A nanobody against DNA recombination-mediator protein A

Our starting design is a nanobody of 113 residues, modelled with its CDR loops and part of its framework lying against two helical stretches of DNA recombination-mediator protein A from Rhodovirinae. Every structure and outcome here is a model prediction, and experiments might show something different.

The target sequence, possibly a single domain of the protein: MTKELTYAGIGARRTPIQYRTSMEKAASSLAKMGFILHSGAAQGADESFELGCNSVQGRKRIFLPFKGFRRHQSEYCNPSKEARIIASTFHPNWENVGNTGRNFHARNVYQVLGFDMRTPVCFVLCWTPNGKHVGGTGQALRMADHYEIPILNFAIHSQEEISERILEIYERNTE

The starting nanobody: QVQLQESGGGLVQAGGSLRLSCAASGNLSSIYVVGWYRQAPGKEREFVAAILRSGRAFYADSVKGRFTISRDNAKNTVYLQMNSLKPEDTAVYYCASFLLIYWGQGTQVTVSS

Predicted structure:
């Protein structure tokens, strides 16, 4: 019985163009390997992963903070109370996050842990400035660390390191 | 810019063998990971095998034990030795830089029963 192969394709909204190009190509390759993309339709990294996945009709789950976010047609929207609770444990200043911001962070829970919040992705592929857990993506990366989900970051990992690690994860999960 | 060219496809009977070649127009040593993918009619393109510059190889379950990927940097070429071929291996086979920087044109493999 084969485990479902999933990954979170995420990162900063201001991801530099060279890394957005890499994200598109990576998403296409991962789709051809049978990986399902988890992403959030945000500008920058998310959009780049989704474009690459779409180019080969790859499978994806796009989690929205609310219905119609950026005109996306996904029905995975309006994060649950449970997702908000999980998100709060990985945000250092949750009490000062507004209601809309809390929805974005709750949506991130689904990207990393699946829609059931009990099926962690095989890895996170991302870009963040200097590879740090910062910005809106930082909360998702802290969650991935807590659940011991491998984080592959274009800012600090070479293409060779990312490729080798993905192939190792693939082999381990497809025995 | 590095270009990849597949060759070695053809018609073969079930149980037979073929060796595919992926020749690089540039320095193959600059490409850390080369992969083989295939696409059967009416199906999605799927991963077959990959090889790192170090020579470490990875395989899809459907081909483990039957296919061997190898790399000859002196000849600027990656090979896919396909043994014990089955009709379900019928596809167009593509070589590519893993994570899709460079693609080849594809080579047809047809396995008859």
């Amino acid at each position: 019985m084969t485990k479902e192969l999933t990954y979170a394709g995420i990162g900063a909204r201001r991801t530099p163009i060279q890394y957005r190009t890499s994200m598109e190509k990576a998403a296409s390759s991962l789709a051809k390997m049978g990986f399902i993309l988890h992403s959030g339709a945000a500008q920058g990294a998310d959009e780049s992963f989704e474009l690459g996945c779409n180019s080969v009709q790859g499978r994806k789950r796009i989690f929205l903070p609310f219905k119609g976010f950026r005109r996306h047609q996904s029905e995975y929207c309006n994060p649950s109370k449970e997702a908000r609770i999980i998100a709060s444990t990985f945000h250092p200043n949750w009490e000062n996050v507004g209601n809309t911001g809390r929805n974005f962070h709750a949506r991130n829970v689904y990207q990393v842990l699946g829609f059931d919040m009990r099926t962690p992705v095989c890895f996170v592929l991302c870009w963040t400035p200097n590879g740090k857990h910062v910005g809106g993506t930082g909360q998702a990366l802290r969650m991935a660390d807590h659940y011991e989900i491998p984080i592959l970051n274009f800012a600090i990992h070479s293409q060779e390191e990312i490729s080798e690690r993905i192939l190792e994860i693939y082999e381990r999960n497809t025995e | 810019q590095v270009q990849l060219q597949e060759s070695g496809g053809g018609l073969v009977q079930a149980g037979g063998s073929l060796r595919l070649s992926c020749a690089a127009s540039g320095n193959l040593s600059s490409i850390y990971v080369v992969g083989w993918y295939r696409q059967a009619p009416g199906k999605e393109r799927e991963f077959v095998a990959a090889i790192l510059r170090s020579g470490r190889a990875f395989y899809a379950d459907s081909v483990k034990g039957r296919f061997t990927i190898s790399r000859d940097n002196a000849k600027n070429t990656v090979y896919l030795q396909m043994n014990s071929l089955k009709p379900e291996d019928t596809a167009v086979y593509y070589c590519a830089s893993f994570l899709l920087i460079y693609w080849g044109q594809g080579t047809q493999v047809t396995v008859s029963s």

Residues are numbered sequentially along each chain, without an antibody numbering scheme. On the earlier helical stretch, the target's Lys25 and Ala26 meet the binder's CDR3, while its Lys32 lies against framework residues Tyr37, Arg45 and Trp103. On the later stretch, target Leu167 is surrounded by the binder's Phe47, Ala50, Phe58 and Phe98, and target Glu164 and Glu168 form salt bridges with Arg56 of CDR2. Each mutant carries one swap in the binder and is compared with the incumbent, the best design up to that point.

1. We begin in CDR3 with p.Ile101Phe, which scores about level with the starting design. The isoleucine only grazes target Lys25, whereas the phenylalanine rests against Lys25, Ser28 and Lys32. A ring can cover the hydrocarbon part of a lysine side chain, but the added contact brings no clear benefit here, and we keep Ile101.

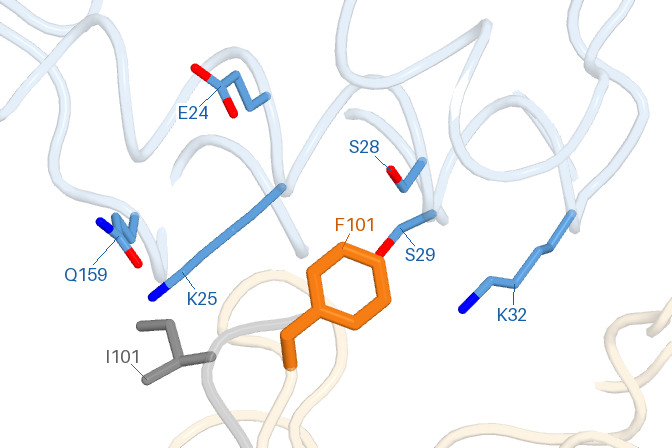
The p.Ile101Phe swap near target Lys25, Ser28 and Lys32, with the old side chain in gray, the new one in orange and target residues in blue. Here and below, any dashes link polar atoms that lie close in one sampled model; the text counts only contacts that most of the models share.

2. In CDR2, p.Phe58Asn is computed to be strongly unfavorable. The original ring lies across target Leu167 and Glu168, and with asparagine the model cannot place the binder reliably. We have no new contacts to read, but a small polar amide is presumably a poor cover for a leucine. Phe58 stays.

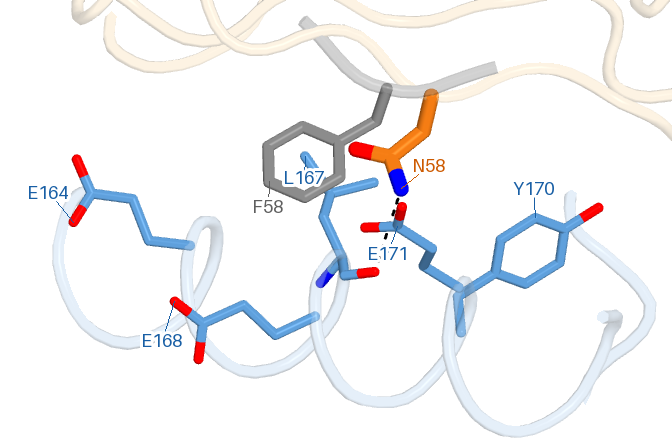
The p.Phe58Asn swap, with target Leu167, Glu168 and Tyr170.

3. At the same position, p.Phe58Leu scores far below the incumbent and is dropped. Again the contacts with target Leu167 and Glu168 give way to an uncertain binding arrangement. Leucine is hydrophobic, so greasiness alone seems insufficient, and the size or flatness of the ring may matter.

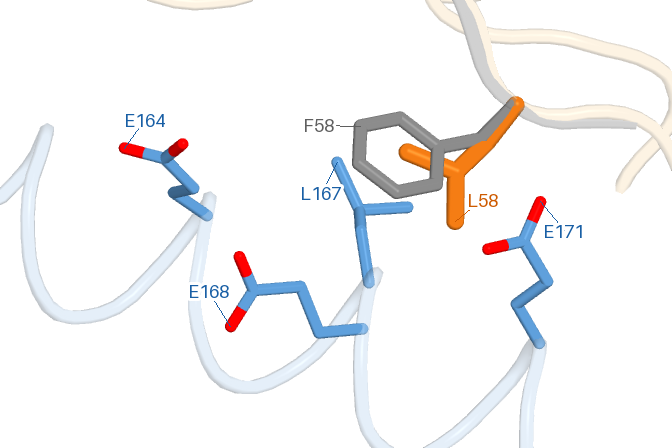
The p.Phe58Leu mutant laid onto the earlier design's pose, beside target Glu164, Leu167 and Glu168.

4. Back in CDR3, p.Phe98His is computed to be unfavorable. Phe98 reaches both helical stretches, touching target Met33, Ser163 and Leu167, while the histidine mutant has no dependable docking. Its smaller, more polar ring probably suits this largely nonpolar spot less well, and we retain the phenylalanine.

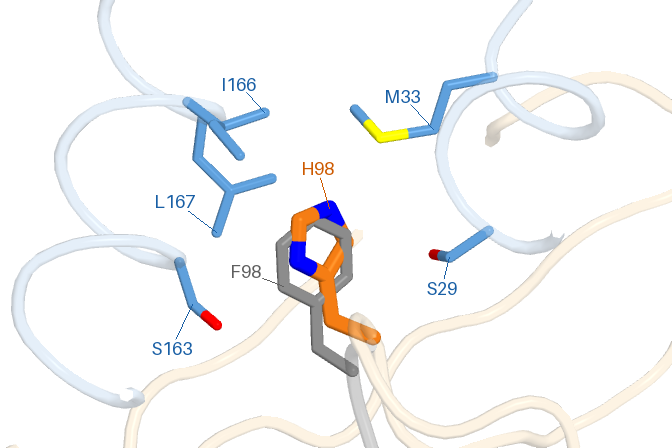
The p.Phe98His swap among target Met33, Ser163, Ile166 and Leu167.

5. With p.Leu52Tyr in CDR2, the design falls far below the incumbent. The leucine leans on target Glu164, which is also a salt-bridge partner of binder Arg56. The mutant's placement is too uncertain to interpret, though a bulky ring might crowd that corner. Leu52 remains.

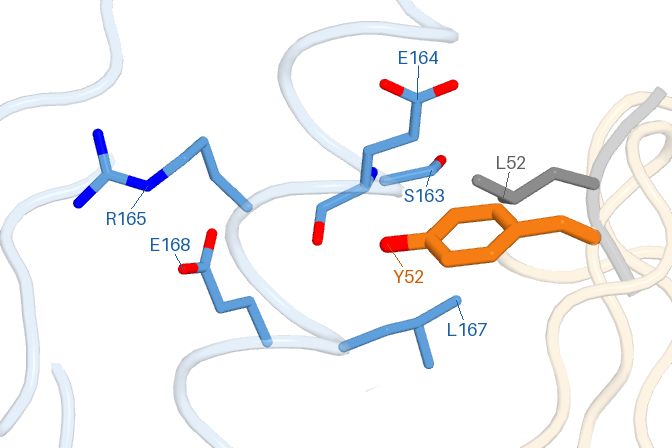
The p.Leu52Tyr swap, with target Ser163, Glu164 and Leu167.

6. The CDR3 swap p.Leu99Ile is computed to be roughly neutral. Leucine sits against target Ala26, whereas the isoleucine makes a hydrogen bond from its backbone to target Ser29. Rearranging the branches of a side chain without changing its size apparently offers little here, so the starting design is still the incumbent.

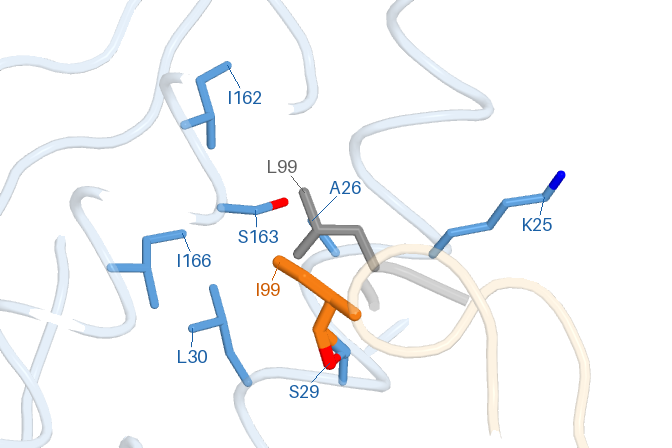
The p.Leu99Ile swap near target Ala26, Ser29 and Ile162.

7. Next is p.Phe58Met, and it scores far below the incumbent. Methionine is long, flexible and nonpolar, yet when it replaces the ring over target Leu167 and Glu168, no trustworthy complex emerges. A flexible chain seems unable to stand in for a broad, rigid face, and the swap is discarded.

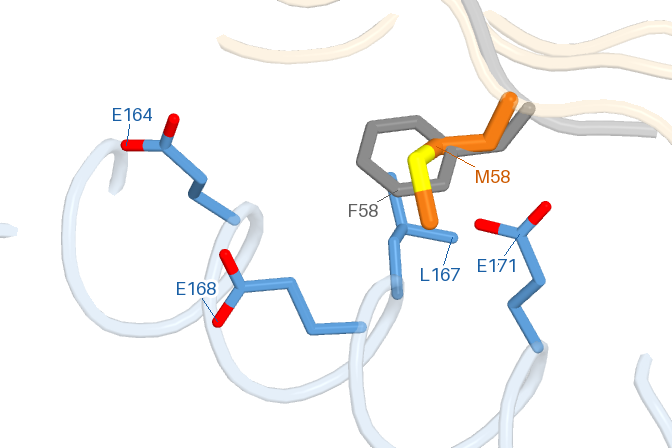
The p.Phe58Met swap beside target Leu167, Glu168 and Glu171.

8. Returning to CDR3, p.Ile101Tyr is computed to be favorable. Where isoleucine just brushes target Lys25, tyrosine lies against Lys25 and Ser28. Phenylalanine reaches those residues too without a gain, so the contacts do not explain the difference. The hydroxyl may simply make the ring more comfortable on a polar surface. This mutant becomes the incumbent.

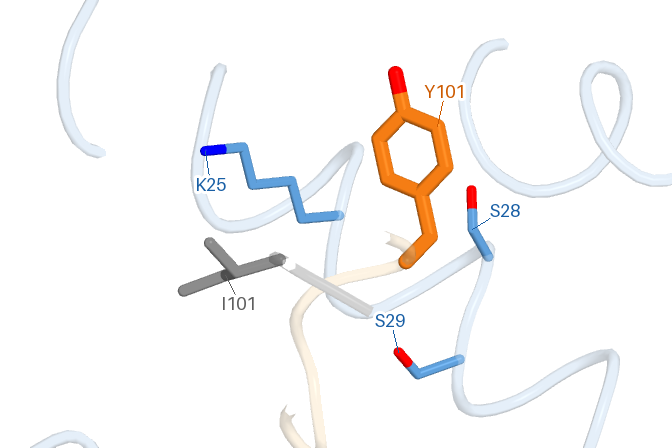
The p.Ile101Tyr swap near target Lys25, Ser28 and Ser29, with the old binder laid onto the new pose.

9. On the Tyr101 background, p.Phe58Ile proves strongly unfavorable in the calculation. The incumbent's Phe58 spans target Leu167, Glu168 and Glu171, while the isoleucine mutant cannot be positioned with any certainty. Polar, branched and flexible replacements have now all fared badly, which suggests that this stretch of helix needs the aromatic ring. We keep it.

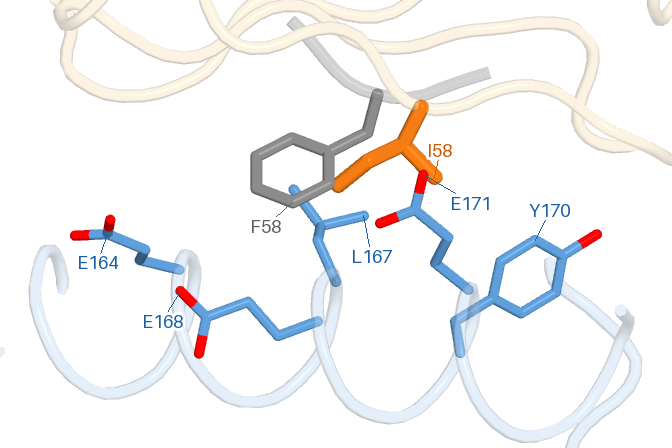
The p.Phe58Ile swap, with target Leu167, Glu168 and Glu171.

10. The mutant p.Leu99Phe scores above the incumbent. In the Tyr101 design, Leu99 touches target Ala26 and Ser163, and its backbone forms hydrogen bonds with the Ala26 backbone and with Ser29. Phenylalanine gives up those bonds but contacts Ser22, Ala26, Gln159 and the target's loop residue Phe154. Elsewhere, binder Leu52 picks up target Leu167, and binder Phe98 picks up Ser29. The larger ring seems to fill space between the helical stretches that leucine leaves open. Phe99 is carried forward with Tyr101.

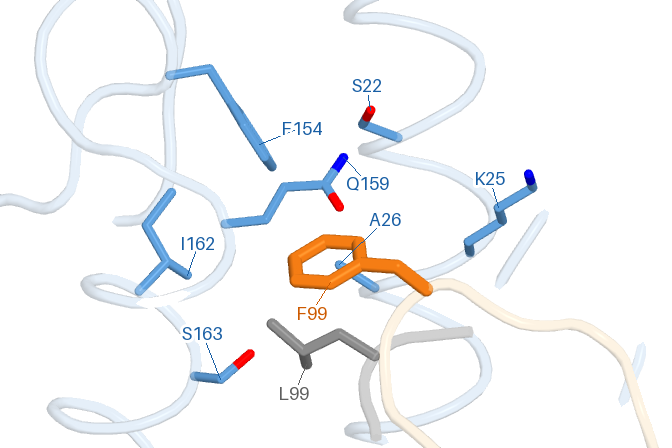
The p.Leu99Phe swap among target Ser22, Ala26, Phe154 and Gln159.

11. Adding a hydroxyl to that ring, p.Phe99Tyr, is computed to be unfavorable. Tyrosine holds on to target Ala26 and Gln159 and forms a hydrogen bond to the Gln159 backbone, but it loses Ser22 and Phe154. Binder Leu52 also lets go of target Leu167. The new bond probably comes at the price of a poorer fit for the ring, and Phe99 stays.

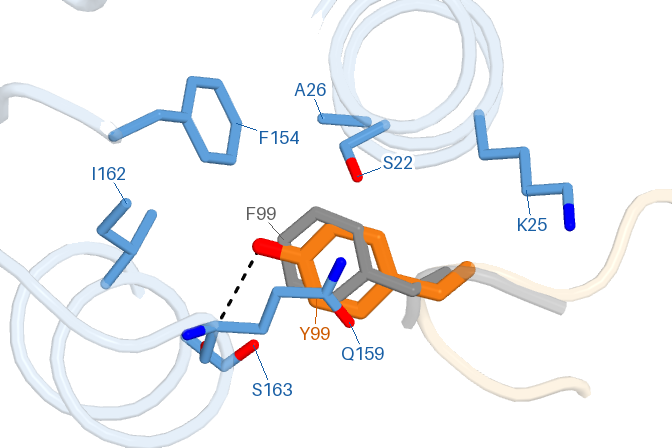
The p.Phe99Tyr swap, with target Ser22, Ala26, Phe154 and Gln159.

12. One residue earlier, p.Phe98Tyr scores far below the incumbent. Phe98 is by now nestled among target Ser29, Met33, Ser163, Ile166 and Leu167, and with tyrosine the model finds no convincing way to seat the binder. Taken with the histidine result, this suggests a snug site that is intolerant of polar groups on the ring. The incumbent is unchanged.

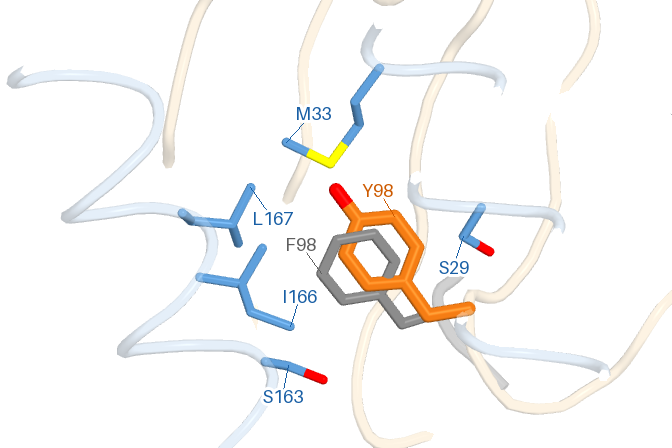
The p.Phe98Tyr swap among target Ser29, Met33, Ile166 and Leu167.

13. For p.Phe99Trp, the computed effect is strongly favorable. Tryptophan keeps the phenylalanine's contacts with target Ser22, Ala26, Phe154 and Gln159, and extends to Ile162 and Ser163. It forms hydrogen bonds to Ser163 and to the Gln159 backbone, and its own backbone bonds to target Lys25. Next door, binder Phe98 gains target Ala26 and Leu30, although binder Tyr37 loses target Met33 and Leu52 loses Leu167. Unlike tyrosine, the indole adds polar bonding while preserving the contact with Phe154, and that combination plausibly accounts for the gain. This is our new incumbent.

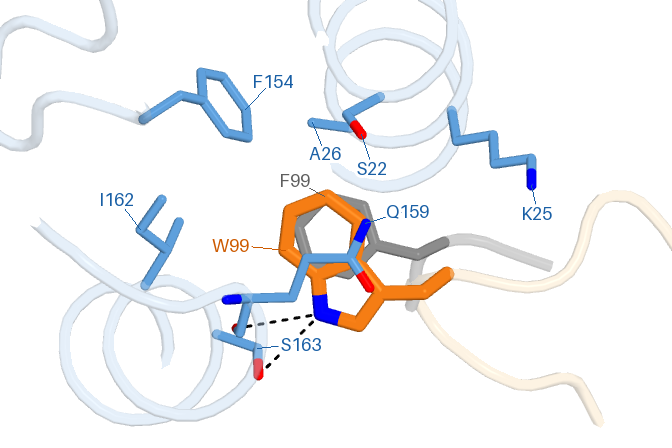
The p.Phe99Trp swap among target Ala26, Phe154, Gln159, Ile162 and Ser163.

14. In CDR2, p.Leu52His scores far below the Trp99 design. Histidine touches target Glu160 as well as the Glu164 that leucine meets, and binder Val33 gains target Leu167. However, binder Arg56 loses its salt bridge to Glu164, and binder Asp61 comes close to the similarly charged Glu175 of the target. As with tyrosine, a polar ring may sit awkwardly here and disturb its neighbors. We keep Leu52.

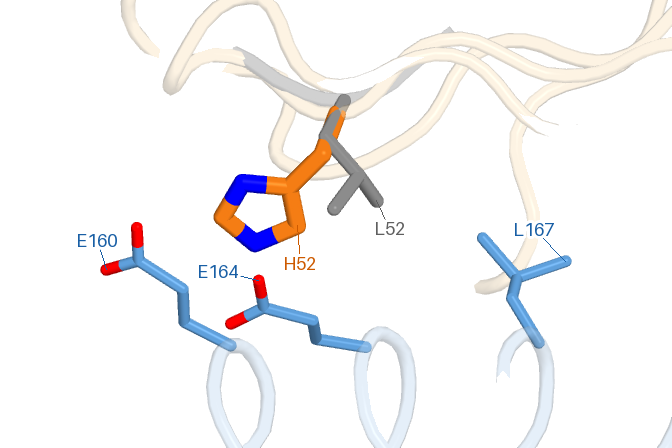
The p.Leu52His swap beside target Glu160, Glu164 and Leu167.

15. The swap p.Leu52Ile makes little computed difference. Isoleucine rests on target Glu164 just as leucine does, and binder Val33 again reaches Leu167. Binder Arg56 leaves target Glu164 and its close contact with Glu168, and gains a salt bridge with Glu171. The Glu164 bridge therefore appears replaceable, and its loss alone is unlikely to explain the histidine result. With no clear gain, Leu52 is retained.

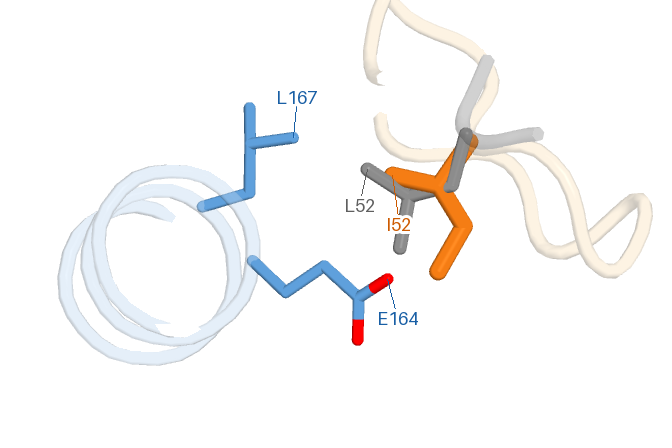
The p.Leu52Ile swap, with target Glu164 and Leu167.

The best design overall is mutant 13, which combines p.Leu99Trp and p.Ile101Tyr relative to the start. It scores far above the starting nanobody, and its interface is predicted with confidence.

Its sequence: QVQLQESGGGLVQAGGSLRLSCAASGNLSSIYVVGWYRQAPGKEREFVAAILRSGRAFYADSVKGRFTISRDNAKNTVYLQMNSLKPEDTAVYYCASFWLYYWGQGTQVTVSS

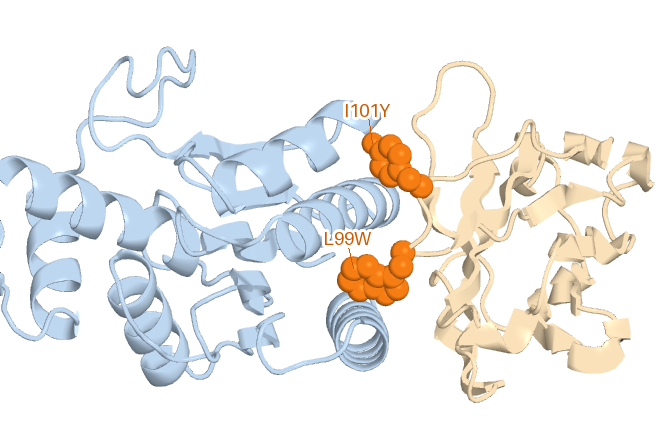
The final complex, with the target in pale blue, the binder in pale orange and the changed side chains, Trp99 and Tyr101, as orange spheres.

So what does this target want from a binder? The predictions favor aromatic side chains, each matched to its site. At binder position 99 they favor tryptophan, which reaches from target Ala26 to Phe154 and Ile162 while making hydrogen bonds. At 98 they favor phenylalanine, set between the helical stretches, and at 58 another phenylalanine, over target Leu167, Glu168 and Glu171. Position 101 does best with tyrosine against target Lys25, and position 52 with a branched aliphatic residue, leucine or isoleucine, against Glu164. In the final model, binder Arg53 also pairs with target Glu160, and Arg56 with Glu164 and Glu168, although neither arginine is tested by a swap.

The predictions argue against nonaromatic residues at 58, histidine or tyrosine at 52 and 98, and tyrosine in place of phenylalanine or tryptophan at 99. They also caution us against trusting an extra contact or hydrogen bond on its own, since what seems to count is whether the whole side chain fits.